# Side-chain replacements in a minibinder for a Rap1a domain

The starting design is a helical minibinder of 72 residues, and modelling finds no convincing way to seat it on its target, the Rap1a immunity protein domain-containing protein of Erythrobacter dokdonensis.

Target sequence: MIGYCLGAITGIADAAMTLNAVLTGKQTICLSKDVTADEMRLQFLVFVERRPDAMSLPAATVVIAVLQSSYPCKAGNS

Starting binder: SEERDKLIVDVVGDILRDFVRRQLKNFSKEEAIEATDDFLEAAGILLKEYSPPETADKIVEELRKIALEVLN

Predicted starting complex, target first:
């Protein structure tokens, strides 16, 4: 089953951003106010469609990598 | 397991290649290197939540090799 609930993805994102701030003093995921939980879920699902084997890994590992790549703090554009 | 570690490197490496390519497209090489280092630092911290520190460090070093291939 590929479906992640919105709460899980939002919770993982919040935890990762909090952990980065506390441990490194840096942010690697930068969400503009326009980014919704649905958009983050969509970014995750697009990647998993390309790499279904990612579903055998811990969800946090994949979600965090996808979010760091999709919403970097030094983004070029939308 | 060793198989899981290799899968992490392969899956996250795929994400990392795309990330580095986008950084190089939009920013200088020096800026892309900095962003890559930040990516890898965060990945290492998170991997240590699920793996022994020496395993997490090995995975990060494999990911760094992948990023360097794109940066160079």
């Amino acid at each position: 089953m590929i479906g992640y609930c919105l709460g899980a993805i939002t919770g993982i994102a919040d935890a990762a951003m909090t952990l980065n701030a506390v441990l490194t003093g840096k942010q690697t995921i930068c969400l503009s106010k326009d980014v919704t939980a649905d958009e983050m879920r969509l970014q995750f699902l697009v990647f998993v469609e390309r790499r279904p084997d990612a579903m055998s890994l811990p969800a946090a590992t994949v979600v965090i990598a996808v979010l760091q790549s999709s919403y970097p703090c030094k983004a070029g554009n939308s | 397991s060793e198989e899981r570690d290799k899968l992490i490197v392969d899956v996250v490496g795929d994400i990392l290649r795309d990330f580095v390519r986008r950084q190089l497209k939009n920013f200088s090489k020096e800026e892309a290197i900095e962003a890559t280092d930040d990516f890898l630092e965060a990945a290492g911290i998170l991997l240590k939540e699920y793996s022994p520190p020496e395993t997490a460090d090995k995975i990060v070093e494999e990911l760094r090799k992948i990023a360097l291939e794109v940066l160079n």

All structures and binding outcomes here are computed, not measured. Each mutant is built on and compared with the reference, the best design so far.

## p.Ile15Phe + p.Arg22Asn + p.Phe27Tyr

Predicted affinity is lower for this mutant. The binder's first helix gains an aromatic ring and loses a positive charge, while the following loop gains a hydroxyl. Neither version docks reliably, so contacts cannot explain the drop.

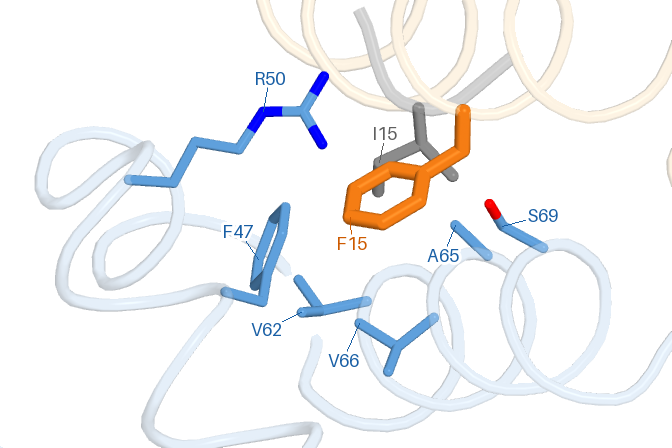
Close-up of p.Ile15Phe, with the old side chain gray, the new one orange, and target residues, including Phe47, Ala65 and Val66, blue. These views use one predicted model apiece and draw its polar contacts as dashes; the description keeps to bonds found in a majority of the models.

## p.Phe27Trp

This replacement leaves predicted affinity about the same. A larger ring in the binder's loop brings no dependable pose, and the starting design remains the reference.

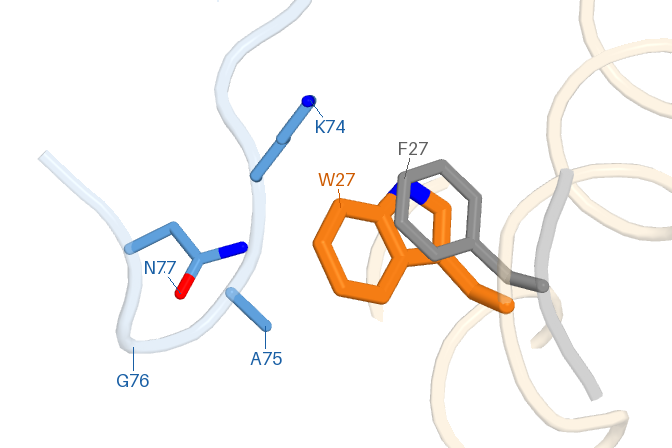
Position 27 with p.Phe27Trp, shown with target Lys74, Ala75, Gly76 and Asn77.

## p.Ile15Met

Methionine gives lower predicted affinity. It trades a branched side chain in the first helix for a flexible one, but the placement is too uncertain to say why that hurts.

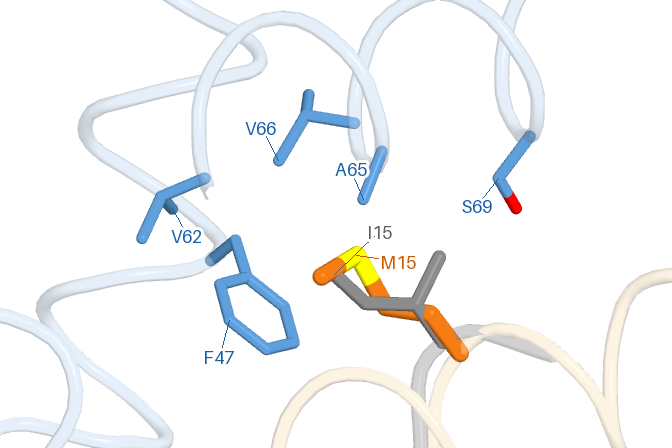
The p.Ile15Met replacement with target Phe47, Val62, Ala65 and Val66.

## p.Ile45Phe

Predicted affinity hardly moves. Extra hydrophobic bulk on the second helix still leaves the binder without a settled site.

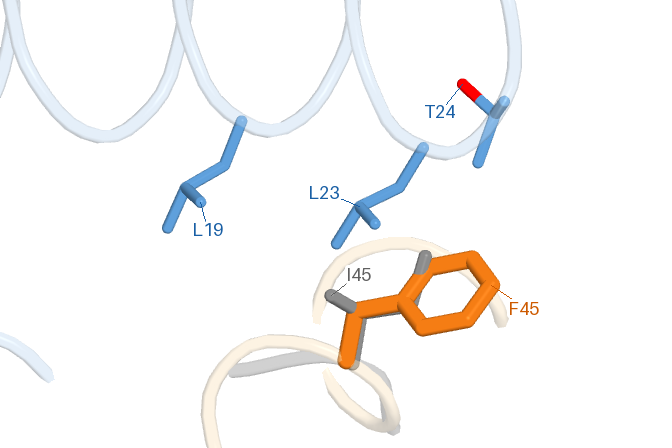
A view of p.Ile45Phe with target Leu19, Leu23 and Thr24.

## p.Asp38Glu

The mutant has lower predicted affinity. This second-helix residue keeps its negative charge and grows by one carbon. With docking unresolved, the cause is unknown.

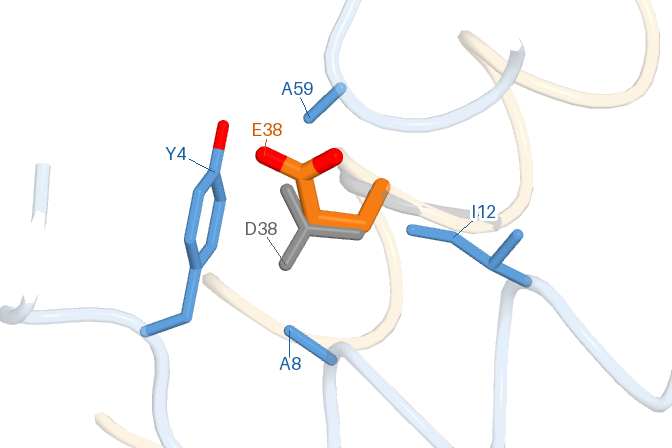
Close-up of p.Asp38Glu with target Tyr4, Ala8, Ile12 and Ala59, the old binder overlaid on the new pose.

## p.Leu7Tyr + p.Phe39Tyr + p.Ala42Leu

Together these lower predicted affinity. All three enlarge side chains, one on the first helix and two on the second. No trustworthy pose emerges, and their effects cannot be separated.

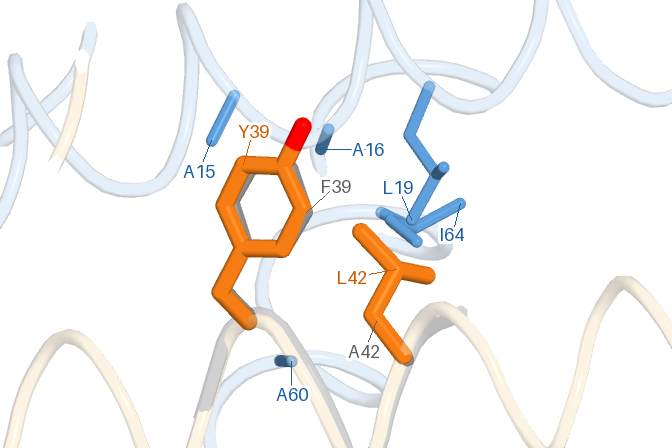
The p.Ala42Leu and p.Phe39Tyr replacements with target Ala16, Leu19 and Ile64, the old binder overlaid on the new pose.

## p.Gln23Met

Predicted affinity falls. A polar amide in the first helix becomes a greasy side chain, with no reliable interface to account for the result.

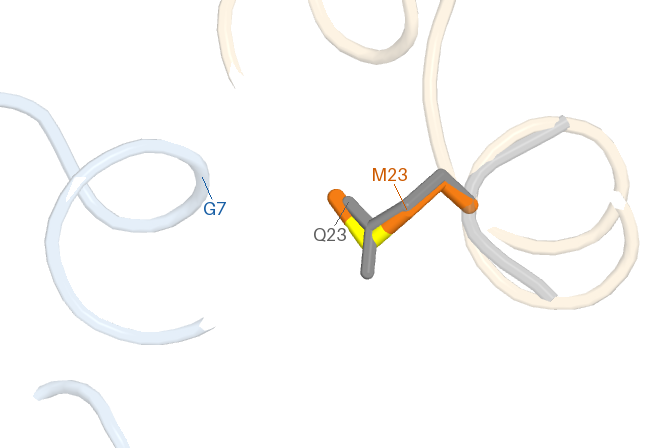
A view of p.Gln23Met with target Gly7, the old binder overlaid on the new pose.

## p.Phe27Asn + p.Ala42Asn + p.Leu46Asn

Predicted affinity is far higher, and this mutant becomes the reference. The binder now has a defined pose. On its second helix, Asn42 rests against target Asn20 and Gln68 and hydrogen-bonds to Thr28 and Gln68, while Asn46 lies against target Ile64. In the loop, Asn27 only grazes target Ala75.

An amide can both donate and accept hydrogen bonds, which alanine's methyl cannot, so Asn42 plausibly suits this polar patch. Still, the three replacements arrive together, and the gain belongs to the set.

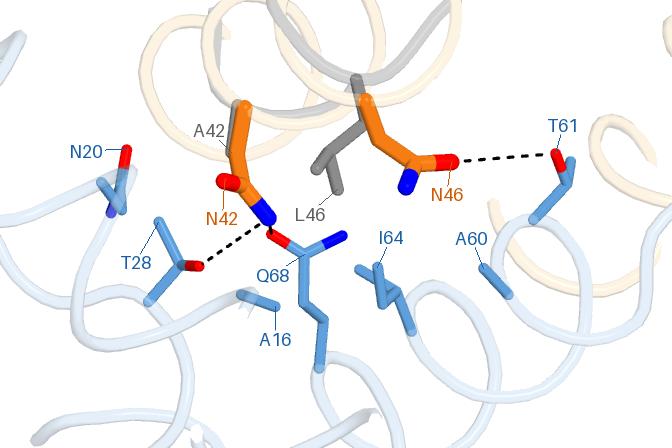
Close-up of p.Ala42Asn and p.Leu46Asn with target Asn20, Thr28, Ile64 and Gln68.

## p.Asp14Leu

Leucine here means lower predicted affinity. Asp14, on the binder's first helix, forms a salt bridge with target Arg51. Leucine still leans on that arginine but cannot balance its charge, the likely cost. Elsewhere, binder Asn26 picks up target Gly76, and binder Glu49 loses target Leu19.

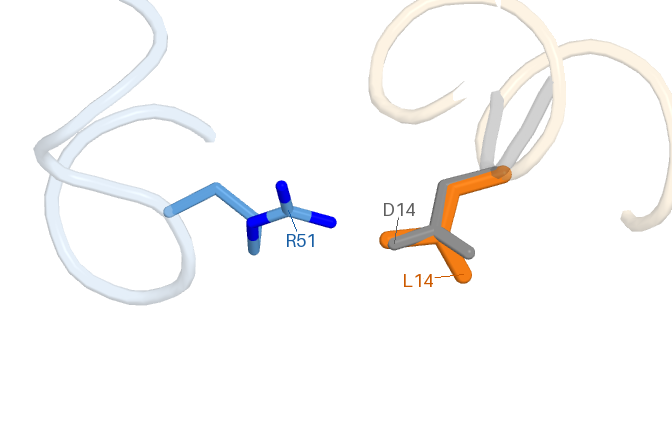
The p.Asp14Leu replacement beside target Arg51.

## p.Glu41Asp

Predicted affinity is essentially unchanged, so the reference stays. Glu41 on the second helix touches target Thr24, whereas the shorter aspartate has no lasting partner. Binder Phe19 meanwhile meets target Gln68. The Thr24 contact appears dispensable.

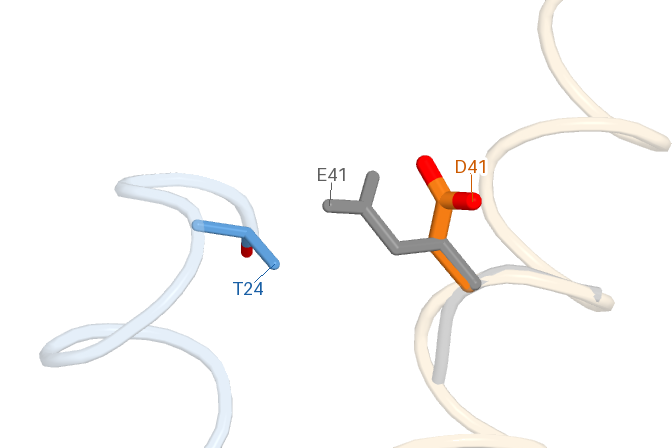
The p.Glu41Asp replacement with target Thr24.

## p.Asn46Leu

Restoring the original leucine makes predicted affinity far lower. Either residue sits against target Ile64, but with leucine its second-helix neighbors lose ground: Asn42 no longer packs against target Asn20, and Ile45 and Glu49 both leave target Leu19.

This reversal isolates position 46 as an important part of the earlier triple replacement. Leucine might seem the natural partner for an isoleucine, yet the slightly smaller, polar asparagine apparently lets the surrounding helix sit better.

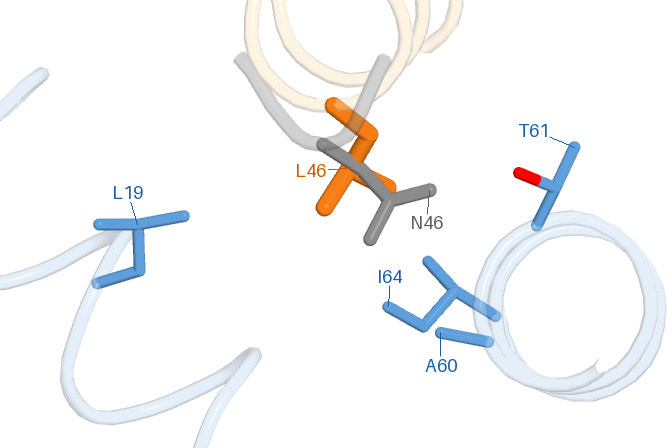
Close-up of p.Asn46Leu with target Leu19, Ala60, Thr61 and Ile64.

## p.Leu7Phe

Predicted affinity is lower with phenylalanine. Leu7, early in the first helix, nestles against target Asp53 and Leu57, and the ring keeps both partners. A close approach between the like charges of binder Asp10 and target Asp53 even disappears. The contacts do not explain the loss, though a flat ring may fit less well.

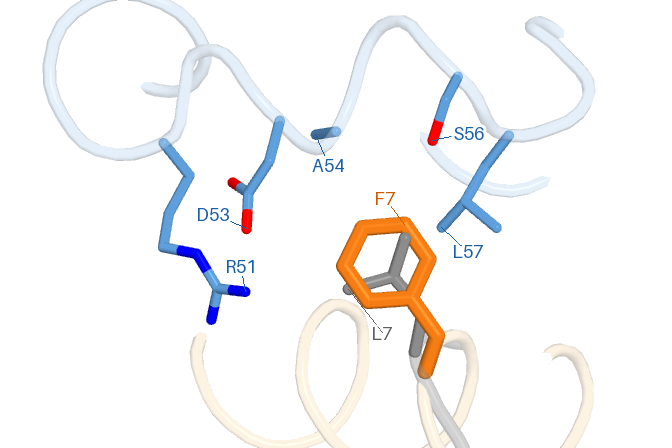
A view of p.Leu7Phe with target Asp53, Ser56 and Leu57.

## p.Leu7Glu + p.Asp10Gly + p.Phe19Leu

This first-helix combination has far lower predicted affinity. Glu7 merely brushes target Ser56 and Leu57, giving up leucine's packing and adding negative charge near target Asp53. Gly10 escapes aspartate's repulsion from Asp53, but exchanges a salt bridge to target Arg51 for a backbone hydrogen bond. Binder Leu19 retains phenylalanine's contact with target Ser69.

Lost packing, lost charge pairing and glycine's tendency to loosen helices could all contribute.

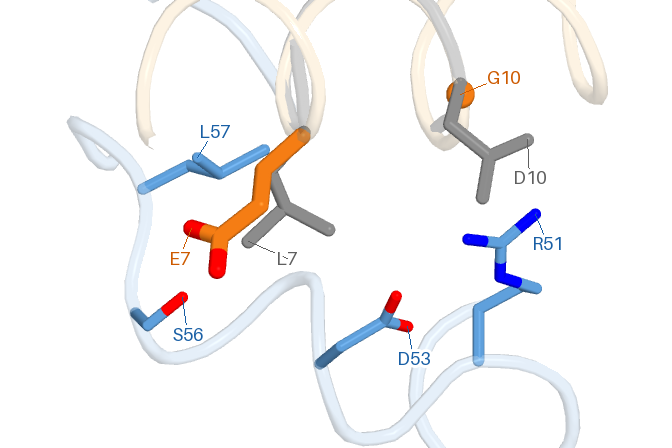
The p.Leu7Glu and p.Asp10Gly replacements with target Arg51, Asp53, Ser56 and Leu57.

## p.Val11Phe

The result is lower predicted affinity. Val11 on the first helix fits against a hydrophobic patch of target Phe47, Ala54 and Leu57. Phenylalanine also reaches Arg51 and Val62, but other binder residues pay: Asp18 loses its salt bridge to target Arg50, Phe19 leaves Ser69, and Phe39 leaves Ala65. The ring probably props the binder away, so more local contact makes a poorer overall fit.

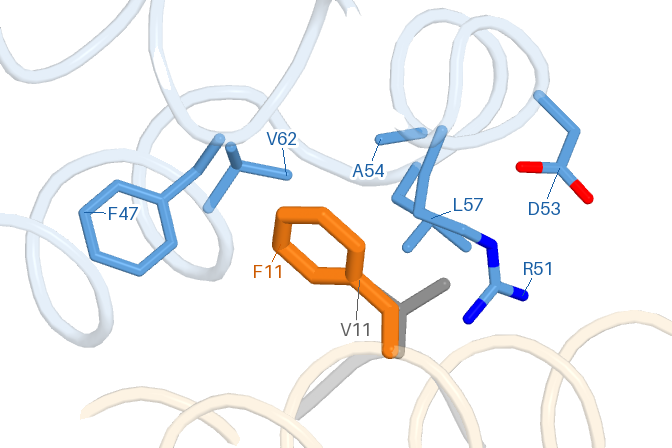
Close-up of p.Val11Phe with target Phe47, Arg51, Ala54, Leu57 and Val62.

## p.Val12Lys

Lysine lowers predicted affinity. Val12, also on the first helix, only skims target Thr61 and Ala65. Lysine presses against Thr61 and hydrogen-bonds to its backbone. That bond may not repay the cost of taking a charged group partly out of water without an acidic partner.

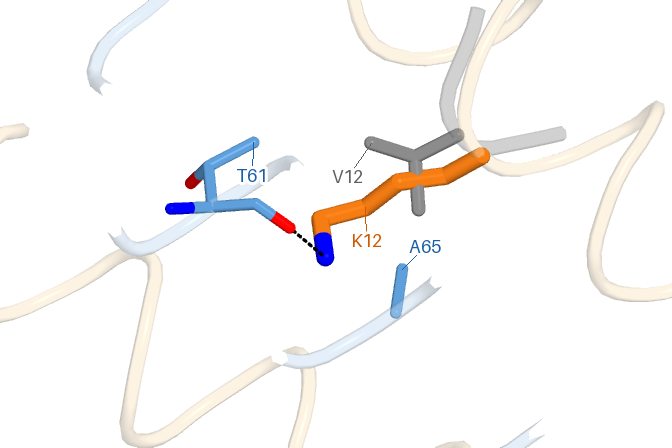
The p.Val12Lys replacement with target Thr61 and Ala65.

## p.Val11His

Predicted affinity is far lower for histidine. It keeps valine's partners, target Phe47, Ala54 and Leu57, and adds packing and a hydrogen bond with Arg51. However, binder Asp10 loses its salt bridge to that arginine, and binder Leu7 comes away from target Asp53 and Leu57. Both rings tried here disrupt other contacts, suggesting limited room, and histidine's polarity may add a further penalty.

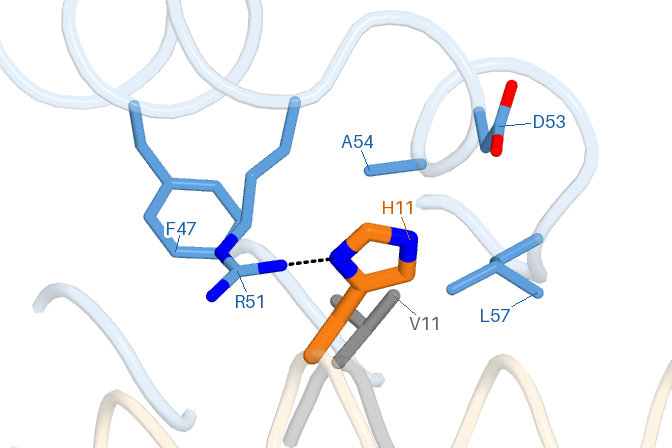
A view of p.Val11His with target Phe47, Arg51, Ala54 and Leu57.

## p.Leu7Tyr

On its own, this replacement gives far lower predicted affinity. Where leucine packs against target Asp53 and Leu57, tyrosine makes only glancing contact with Leu57. Along with the phenylalanine result, this suggests the site prefers an aliphatic side chain to an aromatic one.

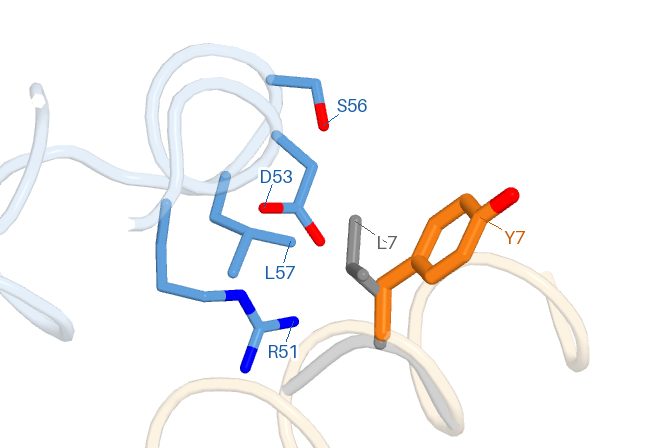
Close-up of p.Leu7Tyr with target Asp53, Ser56 and Leu57.

## p.Glu30Ala

Predicted affinity is higher, and Ala30 joins the reference. Neither side chain, near the start of the second helix, has a persistent target contact. Binder Phe19 gains target Gln68, but it does so in p.Glu41Asp and p.Asn46Leu too, without a net benefit. The contacts leave this gain unexplained, and an indirect effect on the helix or overall charge is possible.

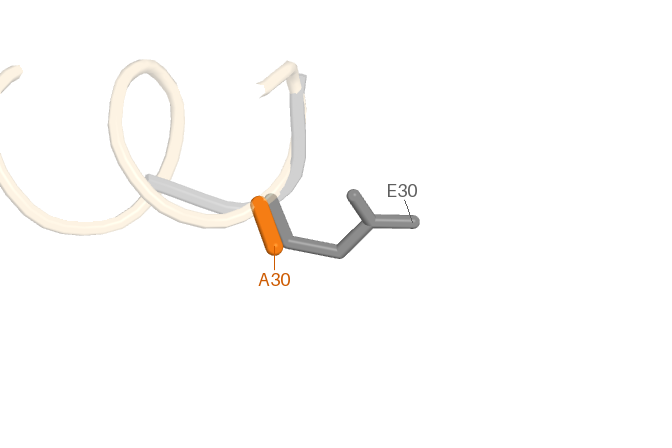
The p.Glu30Ala replacement, with no target residue near enough to draw.

## p.Tyr50Gln

Glutamine brings higher predicted affinity and is kept. Tyr50, at the far end of the second helix, rests on target Ala60. Gln50 instead lies against Pro58 and hydrogen-bonds to Thr61. A slender, flexible amide probably suits this spot because it can pack while reaching a polar partner.

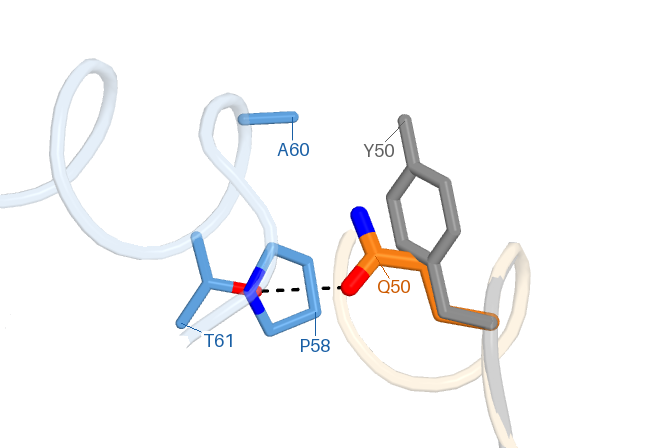
Close-up of p.Tyr50Gln with target Pro58, Ala60 and Thr61.

## What this target wants from a binder

The best design carries p.Phe27Asn + p.Glu30Ala + p.Ala42Asn + p.Leu46Asn + p.Tyr50Gln. Its predicted affinity is far higher than the starting design's, and its interface is modelled with confidence.

Final binder: SEERDKLIVDVVGDILRDFVRRQLKNNSKAEAIEATDDFLENAGINLKEQSPPETADKIVEELRKIALEVLN

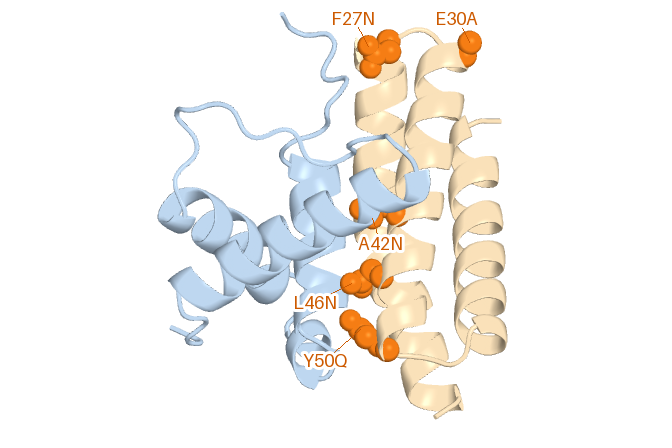
The whole final complex, with the target pale blue, the binder pale orange, and side chains that differ from the start as orange spheres.

On the binder's first helix, the predictions favor aliphatic side chains of modest size. Leu7 and Val11 cover the patch around target Leu57, and Val12 rests on Ala65. Ile15 meets target Phe47, Ala65 and Val66, though it is varied only before a reliable pose exists. Alongside these, acids answer the target's arginines: binder Asp10 and Asp14 pair with Arg51, and Asp18 with Arg50. Of these, only Asp14 is tested alone.

On the second helix, they favor amides: Asn42 by target Thr28 and Gln68, Asn46 against Ile64, and Gln50 by Pro58 and Thr61. Asn46 and Gln50 each have support from a single replacement. Binder Phe39 and Ile45 add hydrophobic packing, and Asp38 and Glu41 form salt bridges with target Lys26. Away from the interface, alanine is preferred to glutamate at binder position 30.

The predictions argue against rings at binder positions 7 and 11, lysine at 12, loss of the acid at 14, and leucine at 46. They favor side chains that fit their own site while leaving the rest of the interface in place.